Engineer: How does a binder grip a largely hydrophobic helical face while satisfying the polar side chains scattered across it? That is the problem posed by this site on a sugar metabolism cluster protein from Halobacteria.

The target sequence: MAGPLELNRAVPGGRVEMFAILDASYPGGWFYRFQYYHPEDGEILRYDNAHDDDTLGNHHRHVADGEDTALAFQSLVAHVSLFFTEIARIIEETPHD

The starting binder, a nanobody: EVQLVESGGGVVQPGRSLRLSCAASGFLFSLSLMHWVRQAPGKGLEWIGNIIPELPPEYNPSLKSLVTISRDDSTNTLYLQMNSLRAEDTAIYYCARDRGDGPTPPGADYFASWGKGTLVTVSS

Predicted starting complex, target first:
Amino acid sequence: MAGPLELNRAVPGGRVEMFAILDASYPGGWFYRFQYYHPEDGEILRYDNAHDDDTLGNHHRHVADGEDTALAFQSLVAHVSLFFTEIARIIEETPHD
Amino acid sequence: EVQLVESGGGVVQPGRSLRLSCAASGFLFSLSLMHWVRQAPGKGLEWIGNIIPELPPEYNPSLKSLVTISRDDSTNTLYLQMNSLRAEDTAIYYCARDRGDGPTPPGADYFASWGKGTLVTVSS
Repeated sequence: MAGPLELNRAVPGGRVEMFAILDASYPGGWFYRFQYYHPEDGEILRYDNAHDDDTLGNHHRHVADGEDTALAFQSLVAHVSLFFTEIARIIEETPHD
Repeated sequence: EVQLVESGGGVVQPGRSLRLSCAASGFLFSLSLMHWVRQAPGKGLEWIGNIIPELPPEYNPSLKSLVTISRDDSTNTLYLQMNSLRAEDTAIYYCARDRGDGPTPPGADYFASWGKGTLVTVSS
């Protein structure tokens, strides 16, 4: 994947917003933020690399009602795939009547 | 239950084009990384390419100029367009759902689900 990413769409349980811009000054060579959120209840899941964190390092995973964790970065495509896979798991494990 | 059903295979003449379809059900297709792979007679699996939701597809560099992958999330359908077909393209073509934790291009062990395949025979 060579160009900028911008995505905003509805999914079960909320919305997905993603962006990524090539930027060599950021970890992995991309500035990015991937978010899955409820419009009323707020952020459910986020991956980003907005700034370095002494504990989490360069690539961060934030989850509602859980601890933030570090992510390994392989490529932007792999990161996007991981994010969608995790959203699908959250949707499948969470009752949505 | 997860189901993947390929269709559109058949006998075609060299130089012609063919579009394969993969009908998906039983999982969140619109959030899934999907692949096309093929297996020619007497050969191993060859990865054709993948497509992640809302992003451009990625292709095996050897096939990039000959194939186009697309998806229609409203109908849960994956497509493979093949152009300028050659006898070497004779194979069983499969669609597959990625496990979500493997490298790209994945081997057979990296797919969560497989279709039964559709046979394409390129014959003069």

Analyst: Every structure and binding effect here is a model prediction, not an experimental finding. Numbering is sequential along each chain, without an antibody scheme.

Engineer: Begin with P103K in the binder's CDR3. The starting design has no reliable pose, so the proline's contacts are unknown. Is this mutant a poorer binder than the start?

Analyst: No, it is predicted to be far better, and it becomes the running best. K103 lies against target Q74. Replacing proline may free the backbone to fit the site, or the longer side chain may itself help.

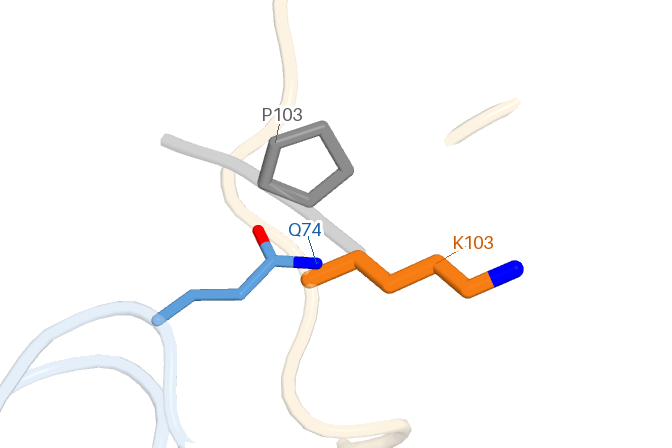
P103K beside target Q74, with the old binder laid onto the new pose, the old side chain gray, the new one orange and target residues blue. Here and below, any dashes link polar atoms that lie close in one sampled model; the text counts only contacts that most of the models share.

Engineer: Next door, T104 hydrogen-bonds through its backbone to target Q74. Give me a call on T104N: keep, cut, or indifferent?

Analyst: Indifferent; predicted binding is flat, so threonine stays. N104 retains that bond and adds one to target S75, which perhaps only repays the cost of displacing water.

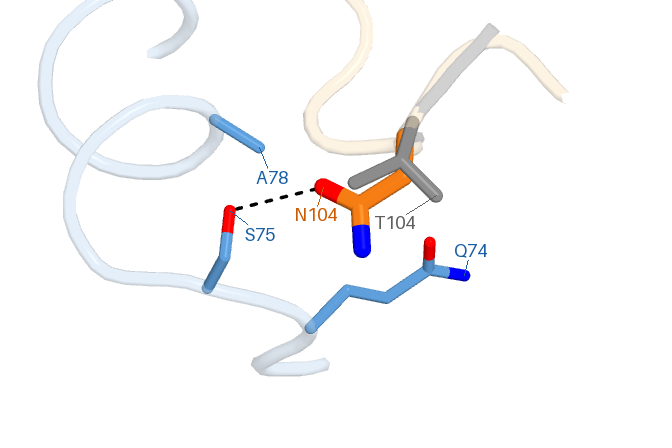
T104N with target Q74, S75 and A78.

Engineer: G100 in CDR3 grazes target S81, L82 and T85. Is the G100S mutant a stronger binder than the running best?

Analyst: No, it is predicted to be much weaker, and no dependable pose emerges. There may be no room for a side chain so near the helix, or the loop may need glycine's unusual backbone angles.

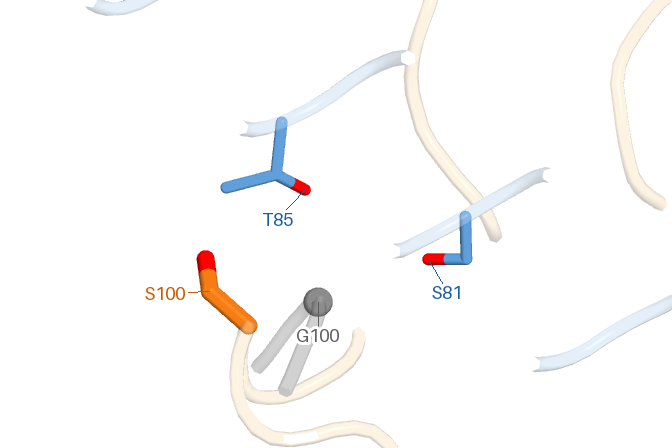
G100S laid onto the earlier design's pose, with target S81 and T85.

Engineer: N50 in CDR2 brushes target V77. Would N50V be expected to raise or lower binding?

Analyst: Lower it sharply, most likely. V50 still only brushes V77, but other contacts shift. Binder L33 trades target V77 for F84, binder I52 trades target S81 and F84 for V77, and binder G102 gains a backbone hydrogen bond to target Q74. Valine seems to disturb its neighbors' packing without adding any of its own.

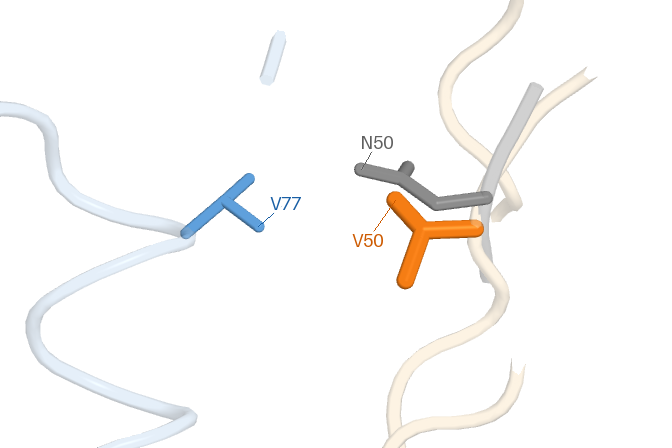
N50V beside target V77.

Engineer: D101 in CDR3 makes slight contact with target L82. Is D101R an upgrade over the running best?

Analyst: No, it's a large predicted downgrade, with no trustworthy pose. The charge reverses, but arginine's length alone may be too much for this part of the loop.

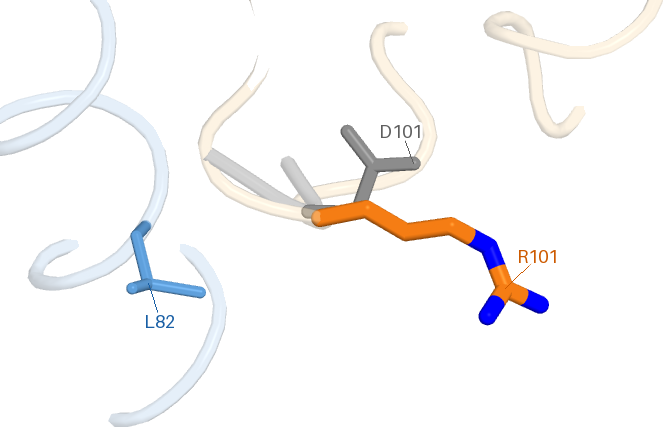
D101R beside target L82.

Engineer: D98, also in CDR3, hydrogen-bonds to target S81. Is the D98N mutant a poorer binder than the running best?

Analyst: Yes, far poorer in the prediction, and it cannot be placed with confidence. Asparagine has nearly aspartate's shape, which suggests that the carboxylate matters, probably as a stronger acceptor for the serine hydroxyl.

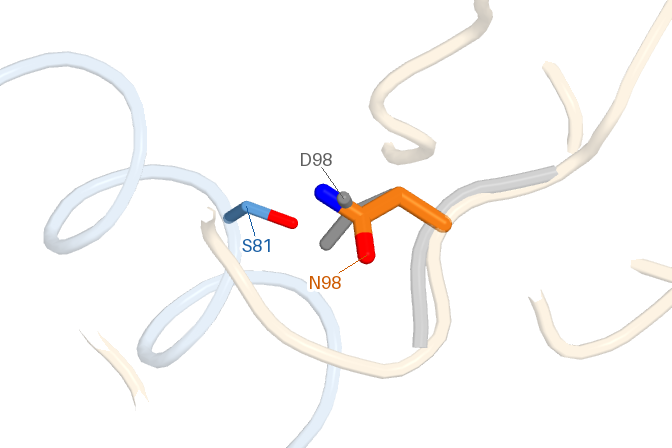
D98N laid onto the earlier design's pose, with target S81.

Engineer: I52 in CDR2 rests on target V80, S81 and F84. Give me a call on I52T: keep, cut, or indifferent?

Analyst: Cut; predicted binding worsens greatly. T52 keeps V80 and S81 but loses F84. Binder E54 gains contact with target R9, while binder L33, D98 and K103 lose their links to target V77, S81 and Q74, respectively. The smaller, polar threonine probably underfills a hydrophobic patch that steadies the whole interface.

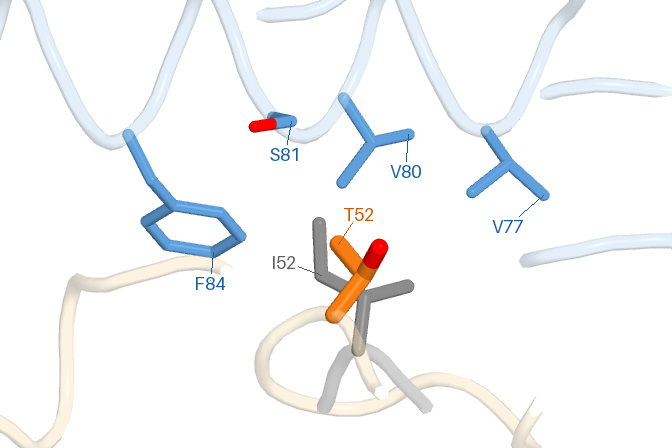
I52T with target V77, V80, S81 and F84.

Engineer: G102 in CDR3 skims target Q74, A78 and L82. Is the G102Y mutant a stronger binder than the running best?

Analyst: No, it is modelled as weaker. The tyrosine packs against A78 and L82, binder E54 meets target R9, and binder R97 forms a salt bridge with target E92. However, binder L33 leaves target V77 and S81, and binder I52 leaves target F84. Accommodating the ring apparently costs more valuable packing elsewhere.

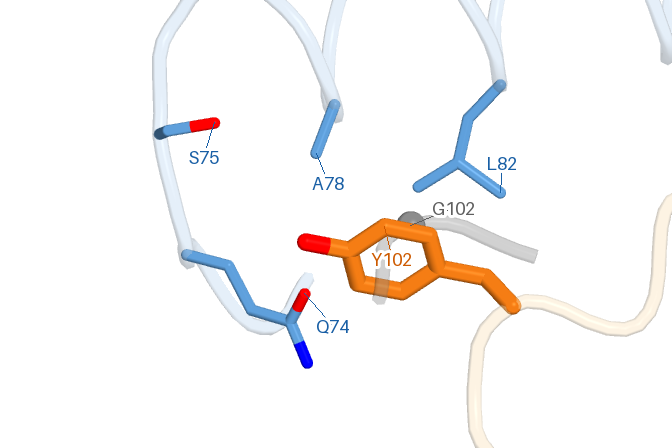
G102Y with target Q74, S75, A78 and L82.

Engineer: Return to D101 and its light touch on target L82. Is D101M an upgrade for binding?

Analyst: No, it's a steep computed downgrade. M101 finds no lasting partner, and binder L33, D98 and K103 again lose their links to target V77, S81 and Q74. Methionine could suit a nearby leucine chemically, but its long chain may displace the loop.

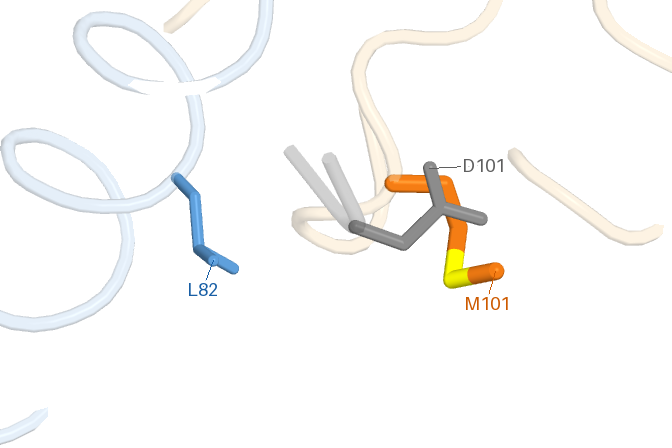
D101M beside target L82.

Engineer: D101W puts an aromatic ring at that same spot by target L82. Is this mutant a poorer binder than the running best?

Analyst: Yes, it is predicted to be much poorer. With no convincing pose there are no contacts to interpret, but excess bulk would fit the arginine, methionine and tryptophan results alike.

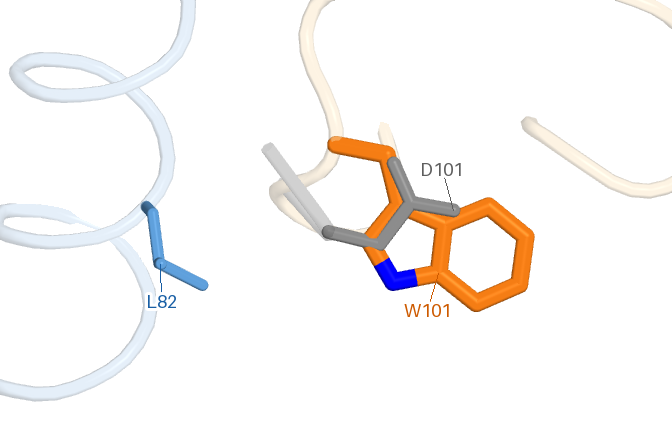
D101W beside target L82.

Engineer: L55 in CDR2 sits against target L5, L76 and V77. Give me a call on L55I: keep, cut, or indifferent?

Analyst: Indifferent; computed binding is about level, so leucine stays. I55 contacts target M1, L5 and V80, apparently exchanging one set of hydrophobic contacts for a comparable one.

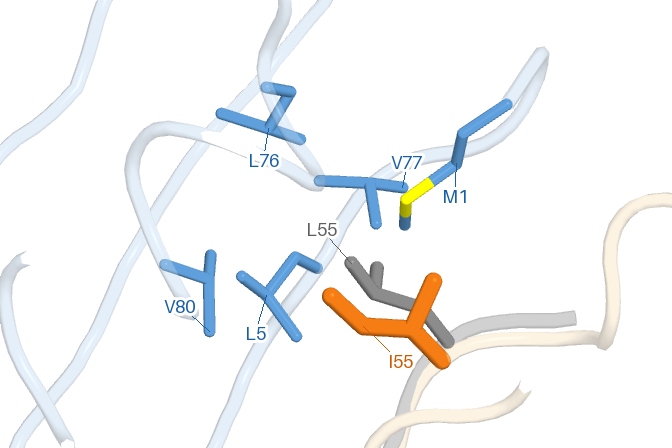
L55I with target M1, L5, L76, V77 and V80.

Engineer: P53 in CDR2 leans on target F84. Is the P53A mutant a stronger binder than the running best?

Analyst: Yes, it is predicted to be stronger, making P53A+P103K the running best. A53 still leans on F84, so the contacts don't explain the gain. Alanine may let the loop relax while preserving a small nonpolar surface against the ring.

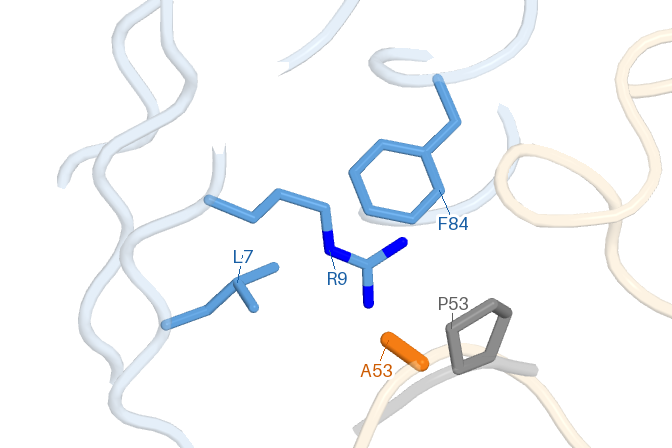
P53A with target L7, R9 and F84.

Engineer: In this new running best, D101 still grazes target L82. Would D101T be expected to raise or lower binding?

Analyst: Neither; the predicted binding is about unchanged, and aspartate stays. T101 grazes L82 too. Compact size may matter more here than negative charge, although the larger replacements lack P53A, so the comparison is imperfect.

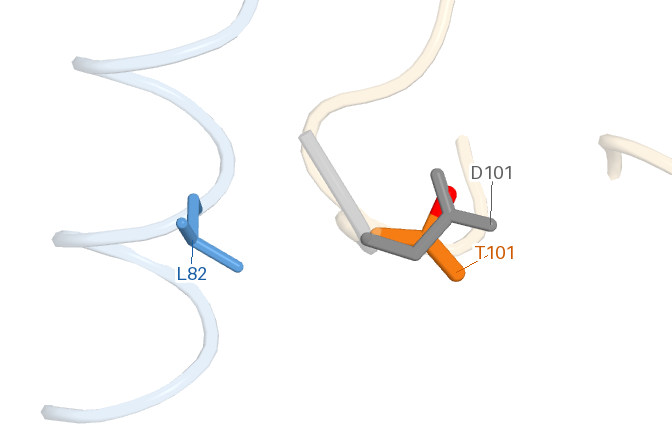
D101T beside target L82.

Engineer: L33 in CDR1 packs against target V77 and S81. Is L33S an upgrade over the running best?

Analyst: No, it's a major predicted downgrade. S33 retains only a faint contact with S81. Serine is probably too short and polar to cover the valine as leucine does.

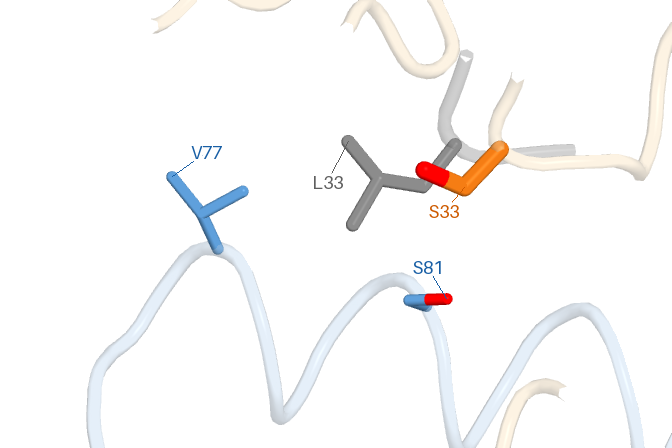
L33S with target V77 and S81.

Engineer: D98S shortens the CDR3 side chain that hydrogen-bonds to target S81. Is this mutant a poorer binder than the running best?

Analyst: Yes, it is modelled as poorer. S98 has no stable target contact, and binder L31 loses its packing against target A88. Serine can form hydrogen bonds, but it likely lacks the reach and accepting strength of aspartate's carboxylate.

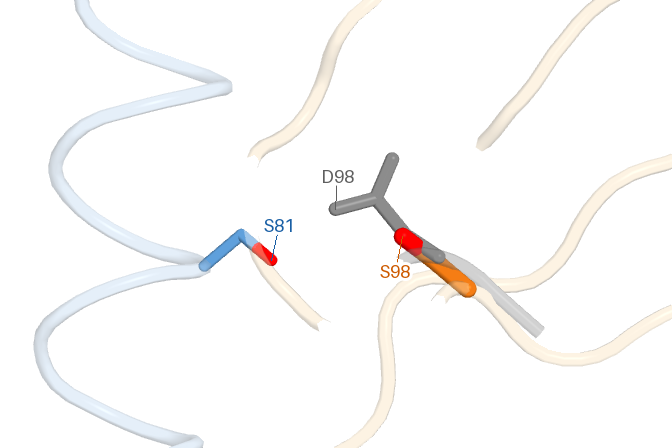
D98S beside target S81.

Engineer: With P53A present, T104 still makes its backbone bond to target Q74. Give me a call on T104N in this setting: keep, cut, or indifferent?

Analyst: Indifferent; expected binding is flat again, and threonine remains. N104 preserves the backbone bond and adds one to target S75, so an extra hydrogen bond evidently need not bring a net gain.

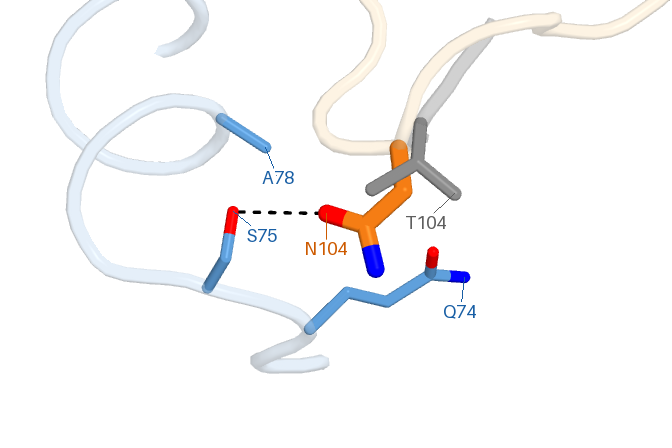
T104N in the P53A+P103K binder, with target Q74, S75 and A78.

Engineer: L33W enlarges the CDR1 side chain lying on target V77 and S81. Is this mutant a stronger binder than the running best?

Analyst: No, it is predicted to be far weaker, without a reliable pose. Tryptophan probably overfills the space. Taken with the serine result, this suggests a need for a medium-sized hydrophobic residue.

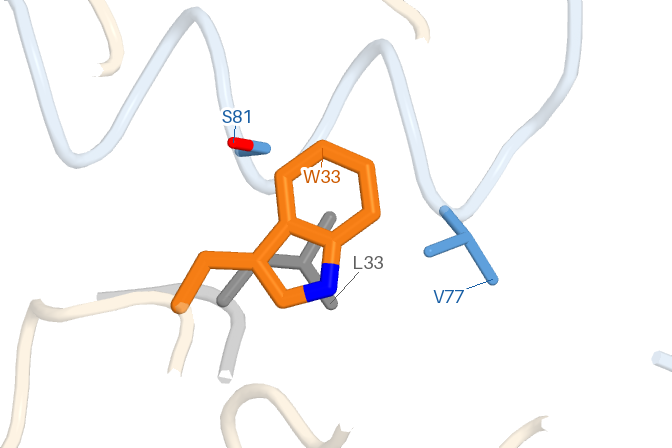
L33W with target V77 and S81.

Engineer: Consider T104Q, at the CDR3 position whose backbone bonds to target Q74. Would that change be expected to raise or lower binding?

Analyst: Neither; modelled binding stays about the same, so the change is not carried forward. Q104 only brushes Q74, and the backbone bond is gone. That bond therefore seems to contribute little.

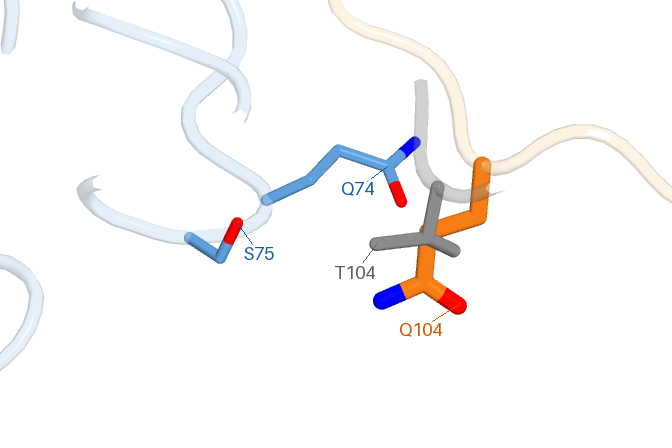
T104Q with target Q74 and S75.

Engineer: Which design comes out best overall?

Analyst: P53A+P103K, which is predicted to bind far better than the start. Its interface is modelled with moderate confidence.

Its sequence: EVQLVESGGGVVQPGRSLRLSCAASGFLFSLSLMHWVRQAPGKGLEWIGNIIAELPPEYNPSLKSLVTISRDDSTNTLYLQMNSLRAEDTAIYYCARDRGDGKTPPGADYFASWGKGTLVTVSS

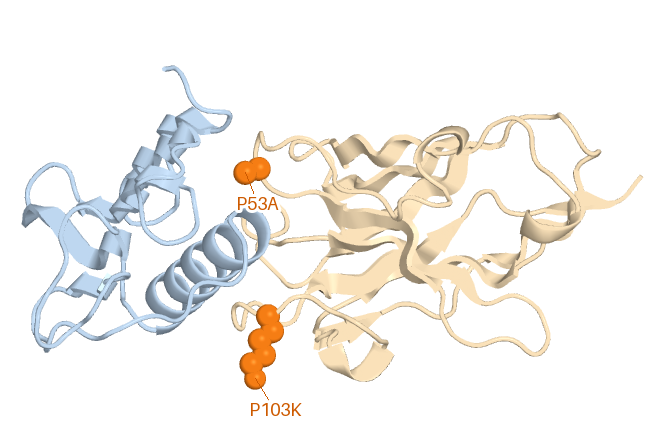
The whole final complex, with the target pale blue, the binder pale orange and the side chains changed by P53A+P103K as orange spheres.

Engineer: What does this target want from a binder?

Analyst: The predictions favor closely fitted hydrophobic cover along the helix. In CDR1, L33 covers target V77 and S81, while L28 and L31 between them cover target F84, A88 and I91. In CDR2, I52 spans target V80, S81 and F84, A53 adds contact with F84, and L55 reaches target L5, V77 and V80. Medium aliphatic side chains suit binder positions 33, 52 and 55, with either leucine or isoleucine serving at 55.

Among polar contacts, the predictions favor aspartate at binder position 98, bonded to target S81. Binder E54 also forms a salt bridge with target R9, and binder E58 rests on target V77, though no mutant tests either.

The loops fare better with alanine at 53 and lysine at 103 than with proline. K103 is not among the final design's main contacts, so its benefit may lie in loop shape. The predictions also favor keeping the binder's N50, G100 and G102, with a compact residue at 101, while 104 tolerates several polar side chains. They argue against bulk at 33, 101 or 102, small polar residues at 33 or 52, and new contacts bought at the expense of the central packing.